User: What stands out in this site is an acid: a glutamate on one of the target's strands, with two more acidic residues close by, facing an arginine on the binder. The target is a putative signaling protein from Clostridium sp., perhaps only one domain of it. I'd like to work through some substitutions in a 65-residue minibinder against it.
Target sequence: MGRGNVHVAVNISPRQLMAEDFVDIVRTSIEDAGIDPGQIQLEITESVLIESMEDSVRKLSQLRSLGVTLSLDDFGTGYSSLTYLRTLPVDILKIDKSFIDRIHDDVIQLQMVGSIIDLGHTLGLSIVAEGVETKEQLRLLTHFKCDCIQGYIFSRPMSEQDAIDFLASDRI
Starting binder sequence: MRVRIPVPVPVRDEDGEIEWIPELLTFELDDDEDDIAADWARVMRLFKRMQEAARRRVEAARRRR

A model of the two together, with the target as the first chain:
């Protein structure tokens, strides 16, 4: 998030991705709302892909051609295969908070994160680090050229009204 | 359905300077298993409301400078 424009990231469930009309639903929803597709990010996890890789890749490619951004979420928290990562039509790789928590005092963890960032860039992906809480974490991720760094003030879901109240307040 | 919206939030560093970083607002919306289109319409409405609220916050912060 470096541009100041607000975007929305929505997770896609396996049930949604398997629906034959899902791409049309997303297209129609964006059109009816008058929203710029470039402000929409669809998040997938590896588990979404396991049920039917070829069909999933096709639908993800169709979604991407609508102009939306695709991200692979929670990377590093489960079984990850680099072989299929190369074939996925995604734009963003999100590094889970659990990888970020320990980079300040675990040299192997830091090197692993740096290697993931380098790999993502080799594959043409933008890298987002989630859950950055400290200045040291920010400095280390910036050194490895992480593309976007997101904080962690709100770790749990909130109501729409609470979010509106927060945004209307001056609280930091 | 989990919906996440990064909004810019000012953070004061040790030198007293303000730095804007994105923070994630997270929402859990109920899913209708039989009506994906309705679910997505709700997401779009939520996003438009949050987008406007975030714009107002940034504008208000600029005026305070």
């Amino acid at each position: 998030m470096g541009r100041g424009n607000v975007h929305v990231a929505v997770n896609i469930s396996p049930r949604q991705l398997m629906a034959e009309d899902f791409v049309d639903i997303v297209r129609t929803s964006i059109e009816d709302a008058g929203i710029d597709p470039g402000q929409i990010q669809l998040e997938i996890t590896e588990s979404v892909l396991i049920e039917s890789m070829e069909d999933s890749v096709r639908k993800l490619s169709q979604l991407r051609s609508l102009g939306v951004t695709l991200s692979l979420d929670d990377f590093g928290t489960g079984y990850s295969s680099l072989t299929y990562l190369r074939t996925l039509p995604v734009d963003i790789l999100k590094i889970d908070k659990s990888f970020i928590d320990r980079i300040h005092d675990d040299v192997i963890q830091l090197q692993m994160v740096g290697s993931i960032i380098d790999l993502g860039h080799t594959l043409g992906l933008s890298i987002v680090a989630e859950g950055v809480e400290t200045k040291e974490q920010l400095r280390l991720l910036t050194h490895f050229k992480c593309d976007c760094i997101q904080g962690y003030i709100f770790s749990r879901p909130m109501s729409e009204q609470d979010a509106i109240d927060f945004l209307a307040s001056d609280r930091i | 359905m989990r919906v996440r919206i990064p909004v810019p939030v000012p953070v004061r560093d040790e030198d007293g300077e303000i730095e804007w970083i994105p923070e994630l607002l997270t929402f859990e919306l109920d899913d209708d298993e039989d009506d994906i289109a309705a679910d997505w319409a709700r997401v779009m409405r939520l996003f438009k409301r949050m987008q406007e609220a975030a714009r107002r916050r940034v504008e208000a912060a600029r005026r305070r400078r």

Model: That glutamate is the target's Glu130, and its neighbors are Glu43 and Asp73. The binder's Arg4 forms salt bridges with all three. Around it, the binder's first strand pairs with the target's Ala9 and Asn11, its second strand runs past Pro157 and Met158, and its helix sets Trp40 among Val10, Phe22, Ile25, Val26 and Leu42. Everything here, shapes and outcomes alike, is computed from predicted structures and their interfaces; nothing has been measured.

User: Take alanine in place of Glu14, together with isoleucine in place of Leu24. What is the expected affinity change?

Model: Glu14, in a loop, has no steady contact with the target, while Leu24, on the second strand, packs against Gln150. The predicted change is none to speak of, so the starting design stays the reference. Ala14 is still free of the target, and Ile24 only grazes Gln150 and Phe154. Both positions probably sit at the margin of the interface, so little is lost.

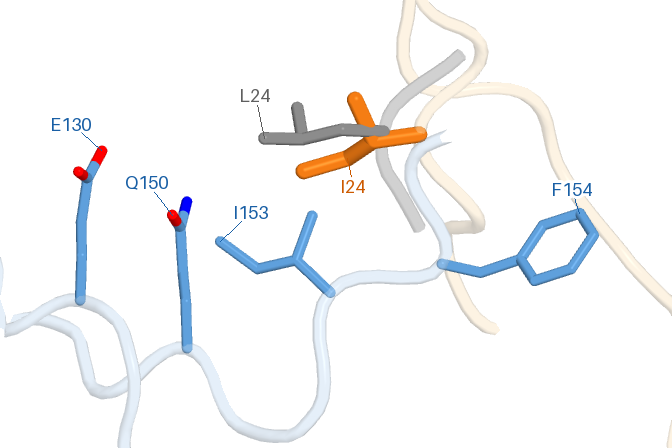
Isoleucine in place of the binder's Leu24 (old side chain gray, new one orange) near the target's Glu130, Gln150, Ile153 and Phe154 (blue). Each close-up shows one of several predicted models, with close polar atoms joined by dashes; some don't hold up in repeat predictions, and the text doesn't count them.

User: Next, arginine in place of Ile36. In the computational model, does it tighten or loosen the complex?

Model: Ile36 is on the helix, packed against the target's Gln16, Phe22 and Ile25. The answer is neither: the design is predicted to bind about as well as before, and the substitution is not kept. Arg36 gives up that packing but forms a salt bridge with the target's Asp21. A plausible reading is that the new charge pair makes up for the lost greasy contact.

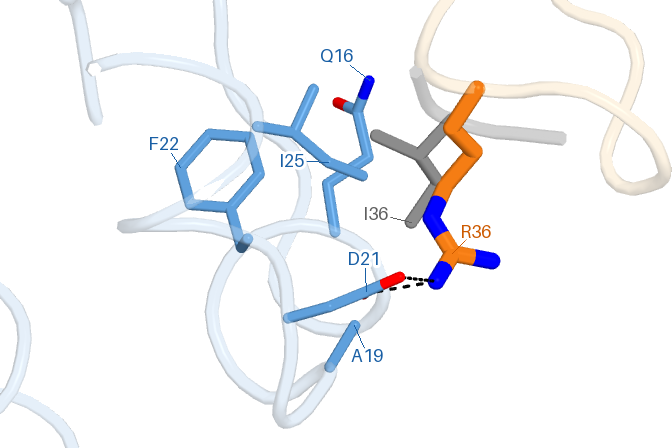
Arginine in place of the binder's Ile36, with the target's Gln16, Ala19, Asp21, Phe22 and Ile25.

User: Now valine in place of Pro10 and tryptophan in place of Ala54. Is that design predicted to do better or worse than the best design so far?

Model: Pro10 ends the first strand against the target's Ile172, and Ala54, on the helix, lightly touches Val6 and Leu167. The pair is predicted to bind worse, and neither change is kept. Trp54 does pack on Val6 and Leu167 and hydrogen-bonds to the backbone of Gly4, but Val10 loses its contact and the whole binder shifts. The bulk of tryptophan may force that shift, though the two substitutions were not separated.

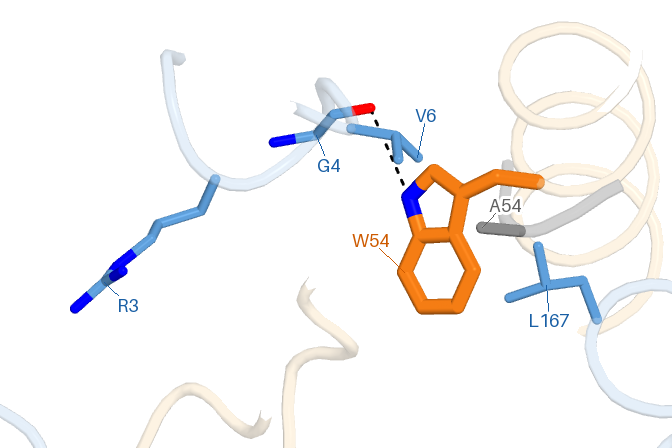
Tryptophan in place of the binder's Ala54, with the target's Arg3, Gly4, Val6 and Leu167.

User: What is the expected affinity change for tyrosine in place of Phe47 with glutamate in place of Arg62?

Model: Phe47 lies mid-helix against the target's Val6, His7, Val8, Ile35 and Gln39; Arg62, near the helix end, has no steady contact. An increase is predicted, so both substitutions are carried forward. Tyr47 keeps all that packing except Gln39 and adds a hydrogen bond to the backbone of Val6. Its hydroxyl probably helps, but Glu62 came along with it and could share the credit.

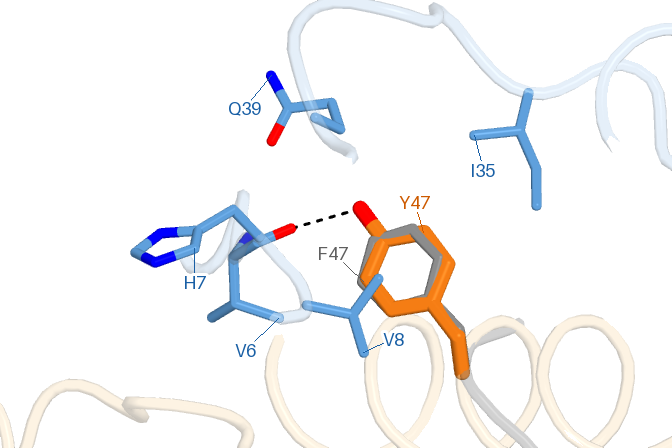
Tyrosine in place of the binder's Phe47, with the target's Val6, His7, Val8, Ile35 and Gln39.

User: From there, asparagine in place of Ala41 and tyrosine in place of Arg49. Does the modelled complex tighten or loosen?

Model: Both are on the helix. Ala41 just brushes the target's Ser29, and Arg49 packs on Glu160 and forms a salt bridge with it. The complex is predicted to loosen, and the design is set aside. Asn41 gains a hydrogen bond to Ser29, while Tyr49 packs on Ile164 instead. Tyrosine has no charge to offer Glu160, which may be the cost, although the pair leaves this unproven.

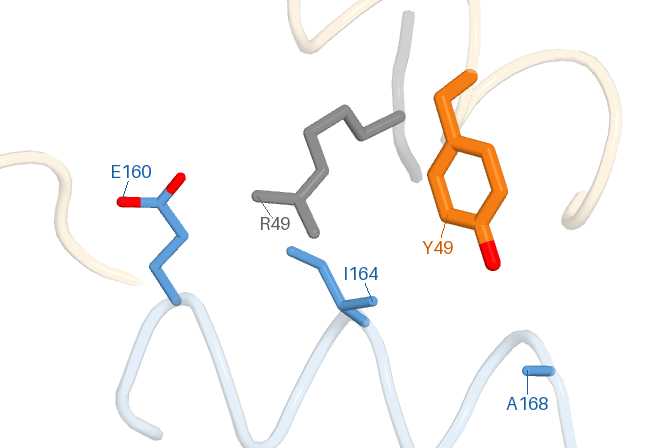
Tyrosine in place of the binder's Arg49, with the target's Glu160, Ile164 and Ala168.

User: Is leucine in place of Thr26 predicted to do better or worse than the best design so far?

Model: Thr26, on the second strand, packs on the target's Pro157 and pairs backbone to backbone with Met158. Leucine is predicted to be far worse, so threonine stays. Yet Leu26 keeps both contacts. Farther off, Arg4 loses its salt bridge with Glu130, but nothing at position 26 itself explains so large a drop.

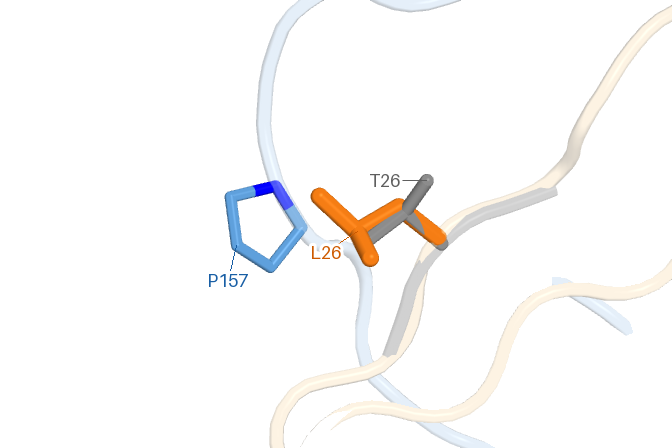
Leucine in place of the binder's Thr26, with the target's Pro157.

User: Serine in place of Pro6, with arginine in place of Gln51: what affinity change is expected?

Model: Pro6, on the first strand, packs on the target's His7. Gln51, on the helix, packs on Val6 and hydrogen-bonds to its backbone and to Asn5. The prediction is an increase, and both substitutions join the best design. Ser6 now pairs backbone to backbone with His7, while Arg51 keeps only the packing on Val6. Proline lacks the backbone N-H that strands use for pairing, so serine is the likelier source of the gain, though the two were not tested apart.

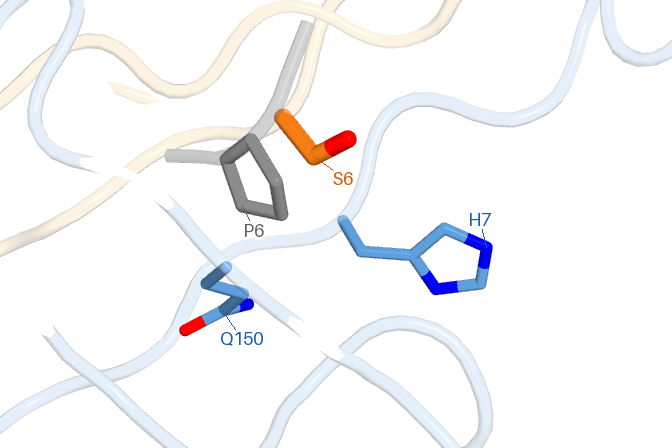
Serine in place of the binder's Pro6, with the target's His7 and Gln150.

User: With the best design as it now stands, does glutamate for Met50 tighten or loosen the modelled complex?

Model: Met50 sits on the helix, against the target's Ala163 and Ile164. Glutamate is predicted to loosen the complex, so methionine stays. Glu50 leaves both residues and merely grazes Val6. A negative charge likely suits this greasy patch poorly.

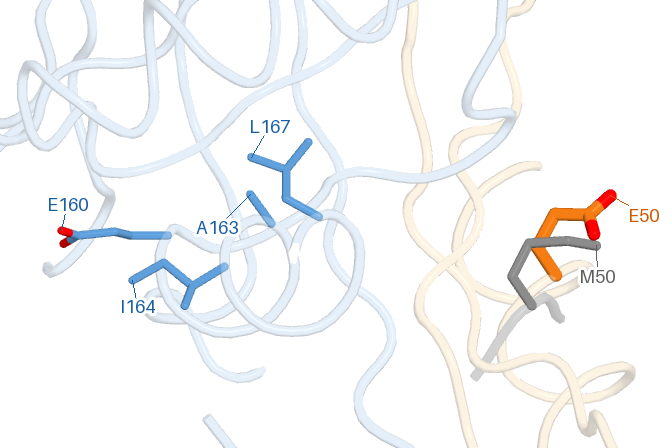
Glutamate in place of the binder's Met50, with the target's Glu160, Ala163, Ile164 and Leu167.

User: Is histidine in place of Arg2 predicted to do better or worse than the best design so far?

Model: Arg2, at the start of the first strand, pairs through its backbone with the target's Asn11, and its side chain forms salt bridges with Glu43 and Asp73. Histidine is predicted to be worse and is not kept. His2 holds the backbone pairing but loses both salt bridges. Arg4 picks up Glu43, apparently without making good the loss; histidine is shorter and often uncharged, which fits.

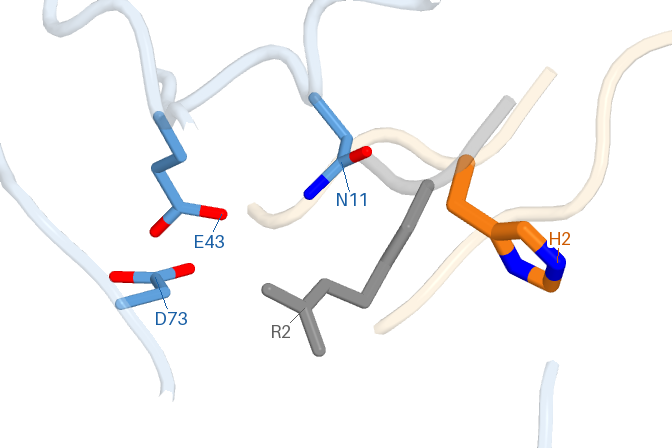
Histidine in place of the binder's Arg2, with the target's Asn11, Glu43 and Asp73.

User: What is the expected affinity change for lysine in place of Leu46?

Model: Leu46, on the helix, packs on the target's Glu160. A large decrease is predicted, and leucine remains. Lys46 still packs there and even adds a salt bridge with Glu160, so the contacts don't account for the result. It does warn that an extra charge pair is no guarantee of a gain.

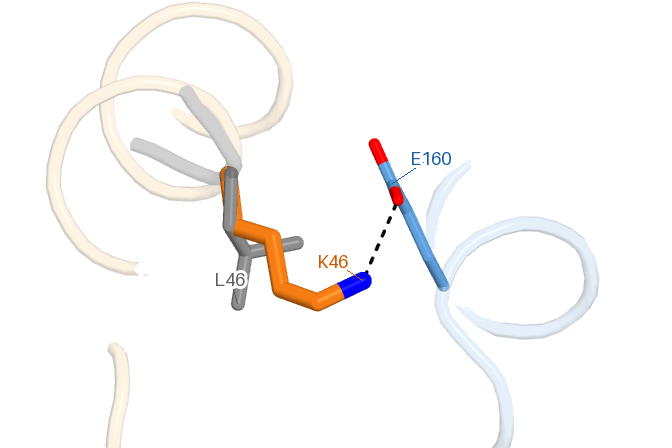
Lysine in place of the binder's Leu46, with the target's Glu160.

User: Glutamate in place of Leu25, plus tyrosine in place of Arg64. Tighter or looser in the model?

Model: Leu25, on the second strand, packs on the target's Phe154, Met158 and Phe166; Arg64, near the end of the helix, lightly touches Asp170. The complex is predicted to loosen greatly, and neither substitution is kept. Glu25 only skims Ser155, Arg156, Met158 and Phe166, and Tyr64 has no steady contact. A charge among greasy side chains is the likelier problem, but the pair can't settle it.

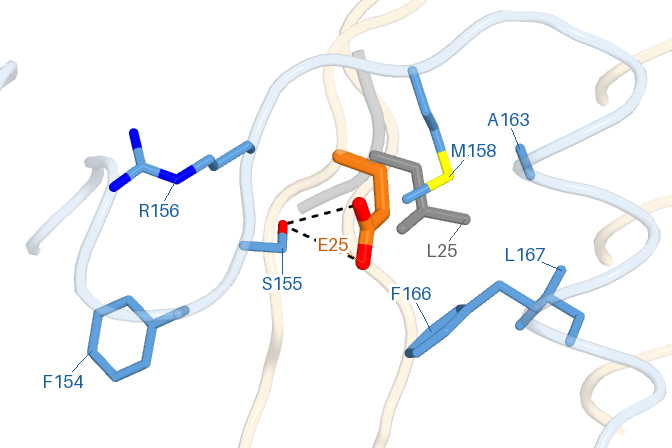
Glutamate in place of the binder's Leu25, with the target's Phe154, Ser155, Arg156, Met158, Ala163, Phe166 and Leu167.

User: Are phenylalanine in place of Arg45 and tryptophan in place of Arg57 together predicted to do better or worse than the best design so far?

Model: Both are helix positions. Arg45 has no steady contact, whereas Arg57 packs on the target's Leu167 and hydrogen-bonds to the backbone of Phe166, Leu167, Ser169 and Arg171. The prediction is worse, so both arginines stay. Phe45 grazes Ile164, and Trp57 packs only on Arg171. Losing Arg57's hydrogen bonds may well matter most, though Phe45 changed too.

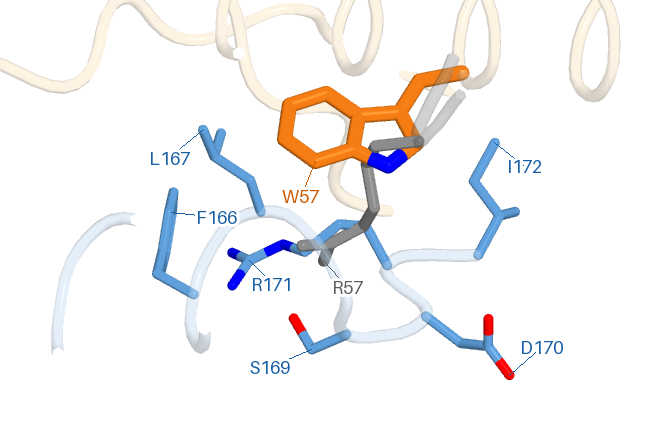
Tryptophan in place of the binder's Arg57, with the target's Phe166, Leu167, Ser169, Asp170, Arg171 and Ile172.

User: What affinity change is expected for tyrosine in place of Phe27?

Model: Phe27, on the second strand, packs on the target's Ser159, Glu160 and Ala163. The predicted change is a large decrease, and phenylalanine stays. Tyr27 keeps only Glu160. The added hydroxyl probably fits badly here, unlike at position 47, where tyrosine finds a hydrogen bond.

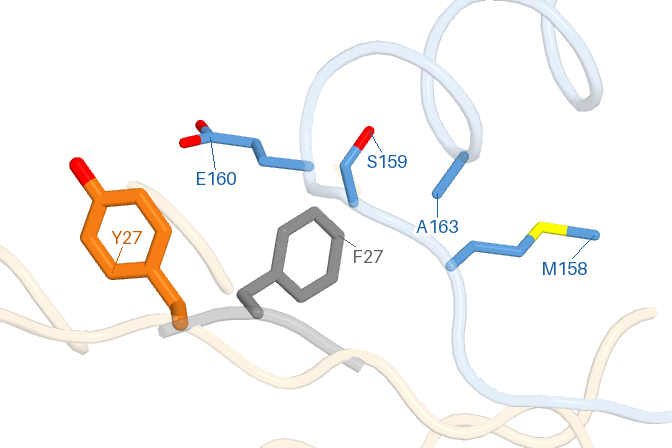
Tyrosine in place of the binder's Phe27, with the target's Met158, Ser159, Glu160 and Ala163.

User: And tyrosine in place of Trp20: does it tighten or loosen the modelled complex?

Model: Trp20, on the second strand, packs on the target's Arg3. Tyrosine is predicted to tighten the complex, so it is carried forward. Tyr20 packs on Arg3 just as tryptophan did, and no other contact changes, so the contacts leave the gain unexplained.

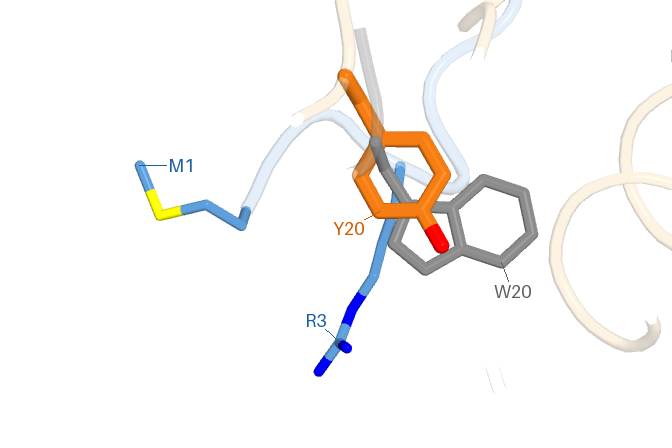
Tyrosine in place of the binder's Trp20, with the target's Met1 and Arg3.

User: Glutamine in place of Glu14 with aspartate in place of Glu23: is the pair predicted to be better or worse than the best design so far?

Model: Glu14 still touches nothing steadily, and Glu23, on the second strand, packs on the target's Ile153. The pair is predicted to be far worse and is dropped. Gln14 remains free and Asp23 still packs on Ile153. Aspartate is shorter, but the contacts don't show why the loss is so large.

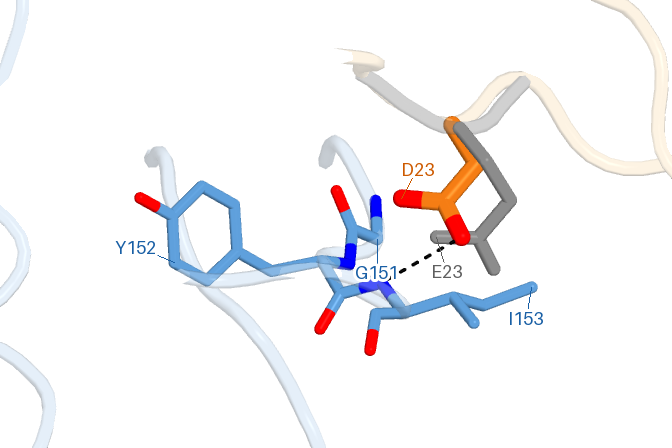
Aspartate in place of the binder's Glu23, with the target's Gly151, Tyr152 and Ile153.

User: What change in affinity is expected for arginine in place of Glu17 with isoleucine in place of Leu24?

Model: Glu17, on the second strand, has no steady contact, and Leu24 grazes the target's Gln150 and Phe154. A decrease is predicted, so neither is kept. Arg17 still makes no contact and Ile24 packs on Ile153, but Arg2 loses its salt bridges with Glu43 and Asp73. That loss may explain the drop; which substitution causes it is unclear.

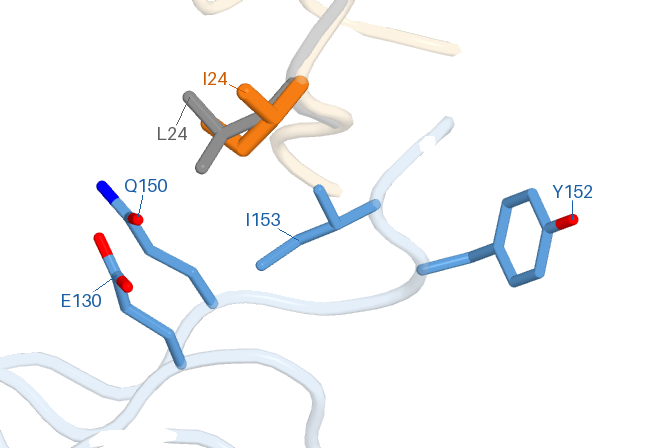
Isoleucine in place of the binder's Leu24, with the target's Glu130, Gln150, Tyr152 and Ile153.

User: So where does that leave the best design?

Model: It is the one completed by tyrosine at position 20. It differs from the start by Ser6, Tyr20, Tyr47, Arg51 and Glu62, and its predicted binding is far stronger than the start's.
Final binder sequence: MRVRISVPVPVRDEDGEIEYIPELLTFELDDDEDDIAADWARVMRLYKRMREAARRRVEAAERRR

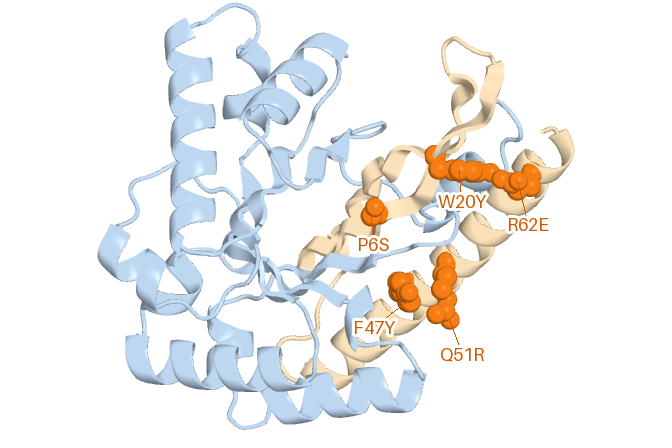
The whole final complex, target pale blue and binder pale orange, with the side chains that differ from the start as orange spheres.

User: What does this target want from a binder?

Model: The predictions favor arginines at positions 2 and 4, facing the target's Glu43, Asp73 and Glu130, and a first strand free to pair along its backbone, as Ser6 does with His7. They favor greasy side chains at 25, 27 and 50, around Phe154, Met158, Ala163, Ile164 and Phe166. Charge at 50 is predicted to hurt, as is a hydroxyl at 27; charge at 25 looks harmful too, though it was tried only in a pair.

On the helix, Tyr47 seems to suit the Val6 backbone, and Arg49 and Arg57 look worth keeping, all three judged from paired changes. Leu46 and Thr26 are best left alone even though their contacts don't say why, and Glu23 probably is too. Tyr20 is favored over tryptophan beside Arg3. Position 36 tolerates either isoleucine or arginine, and isoleucine at 24 brought no gain in either pair. Above all, a new contact is not a gain in itself: Lys46 wins a salt bridge and is still predicted to be far worse.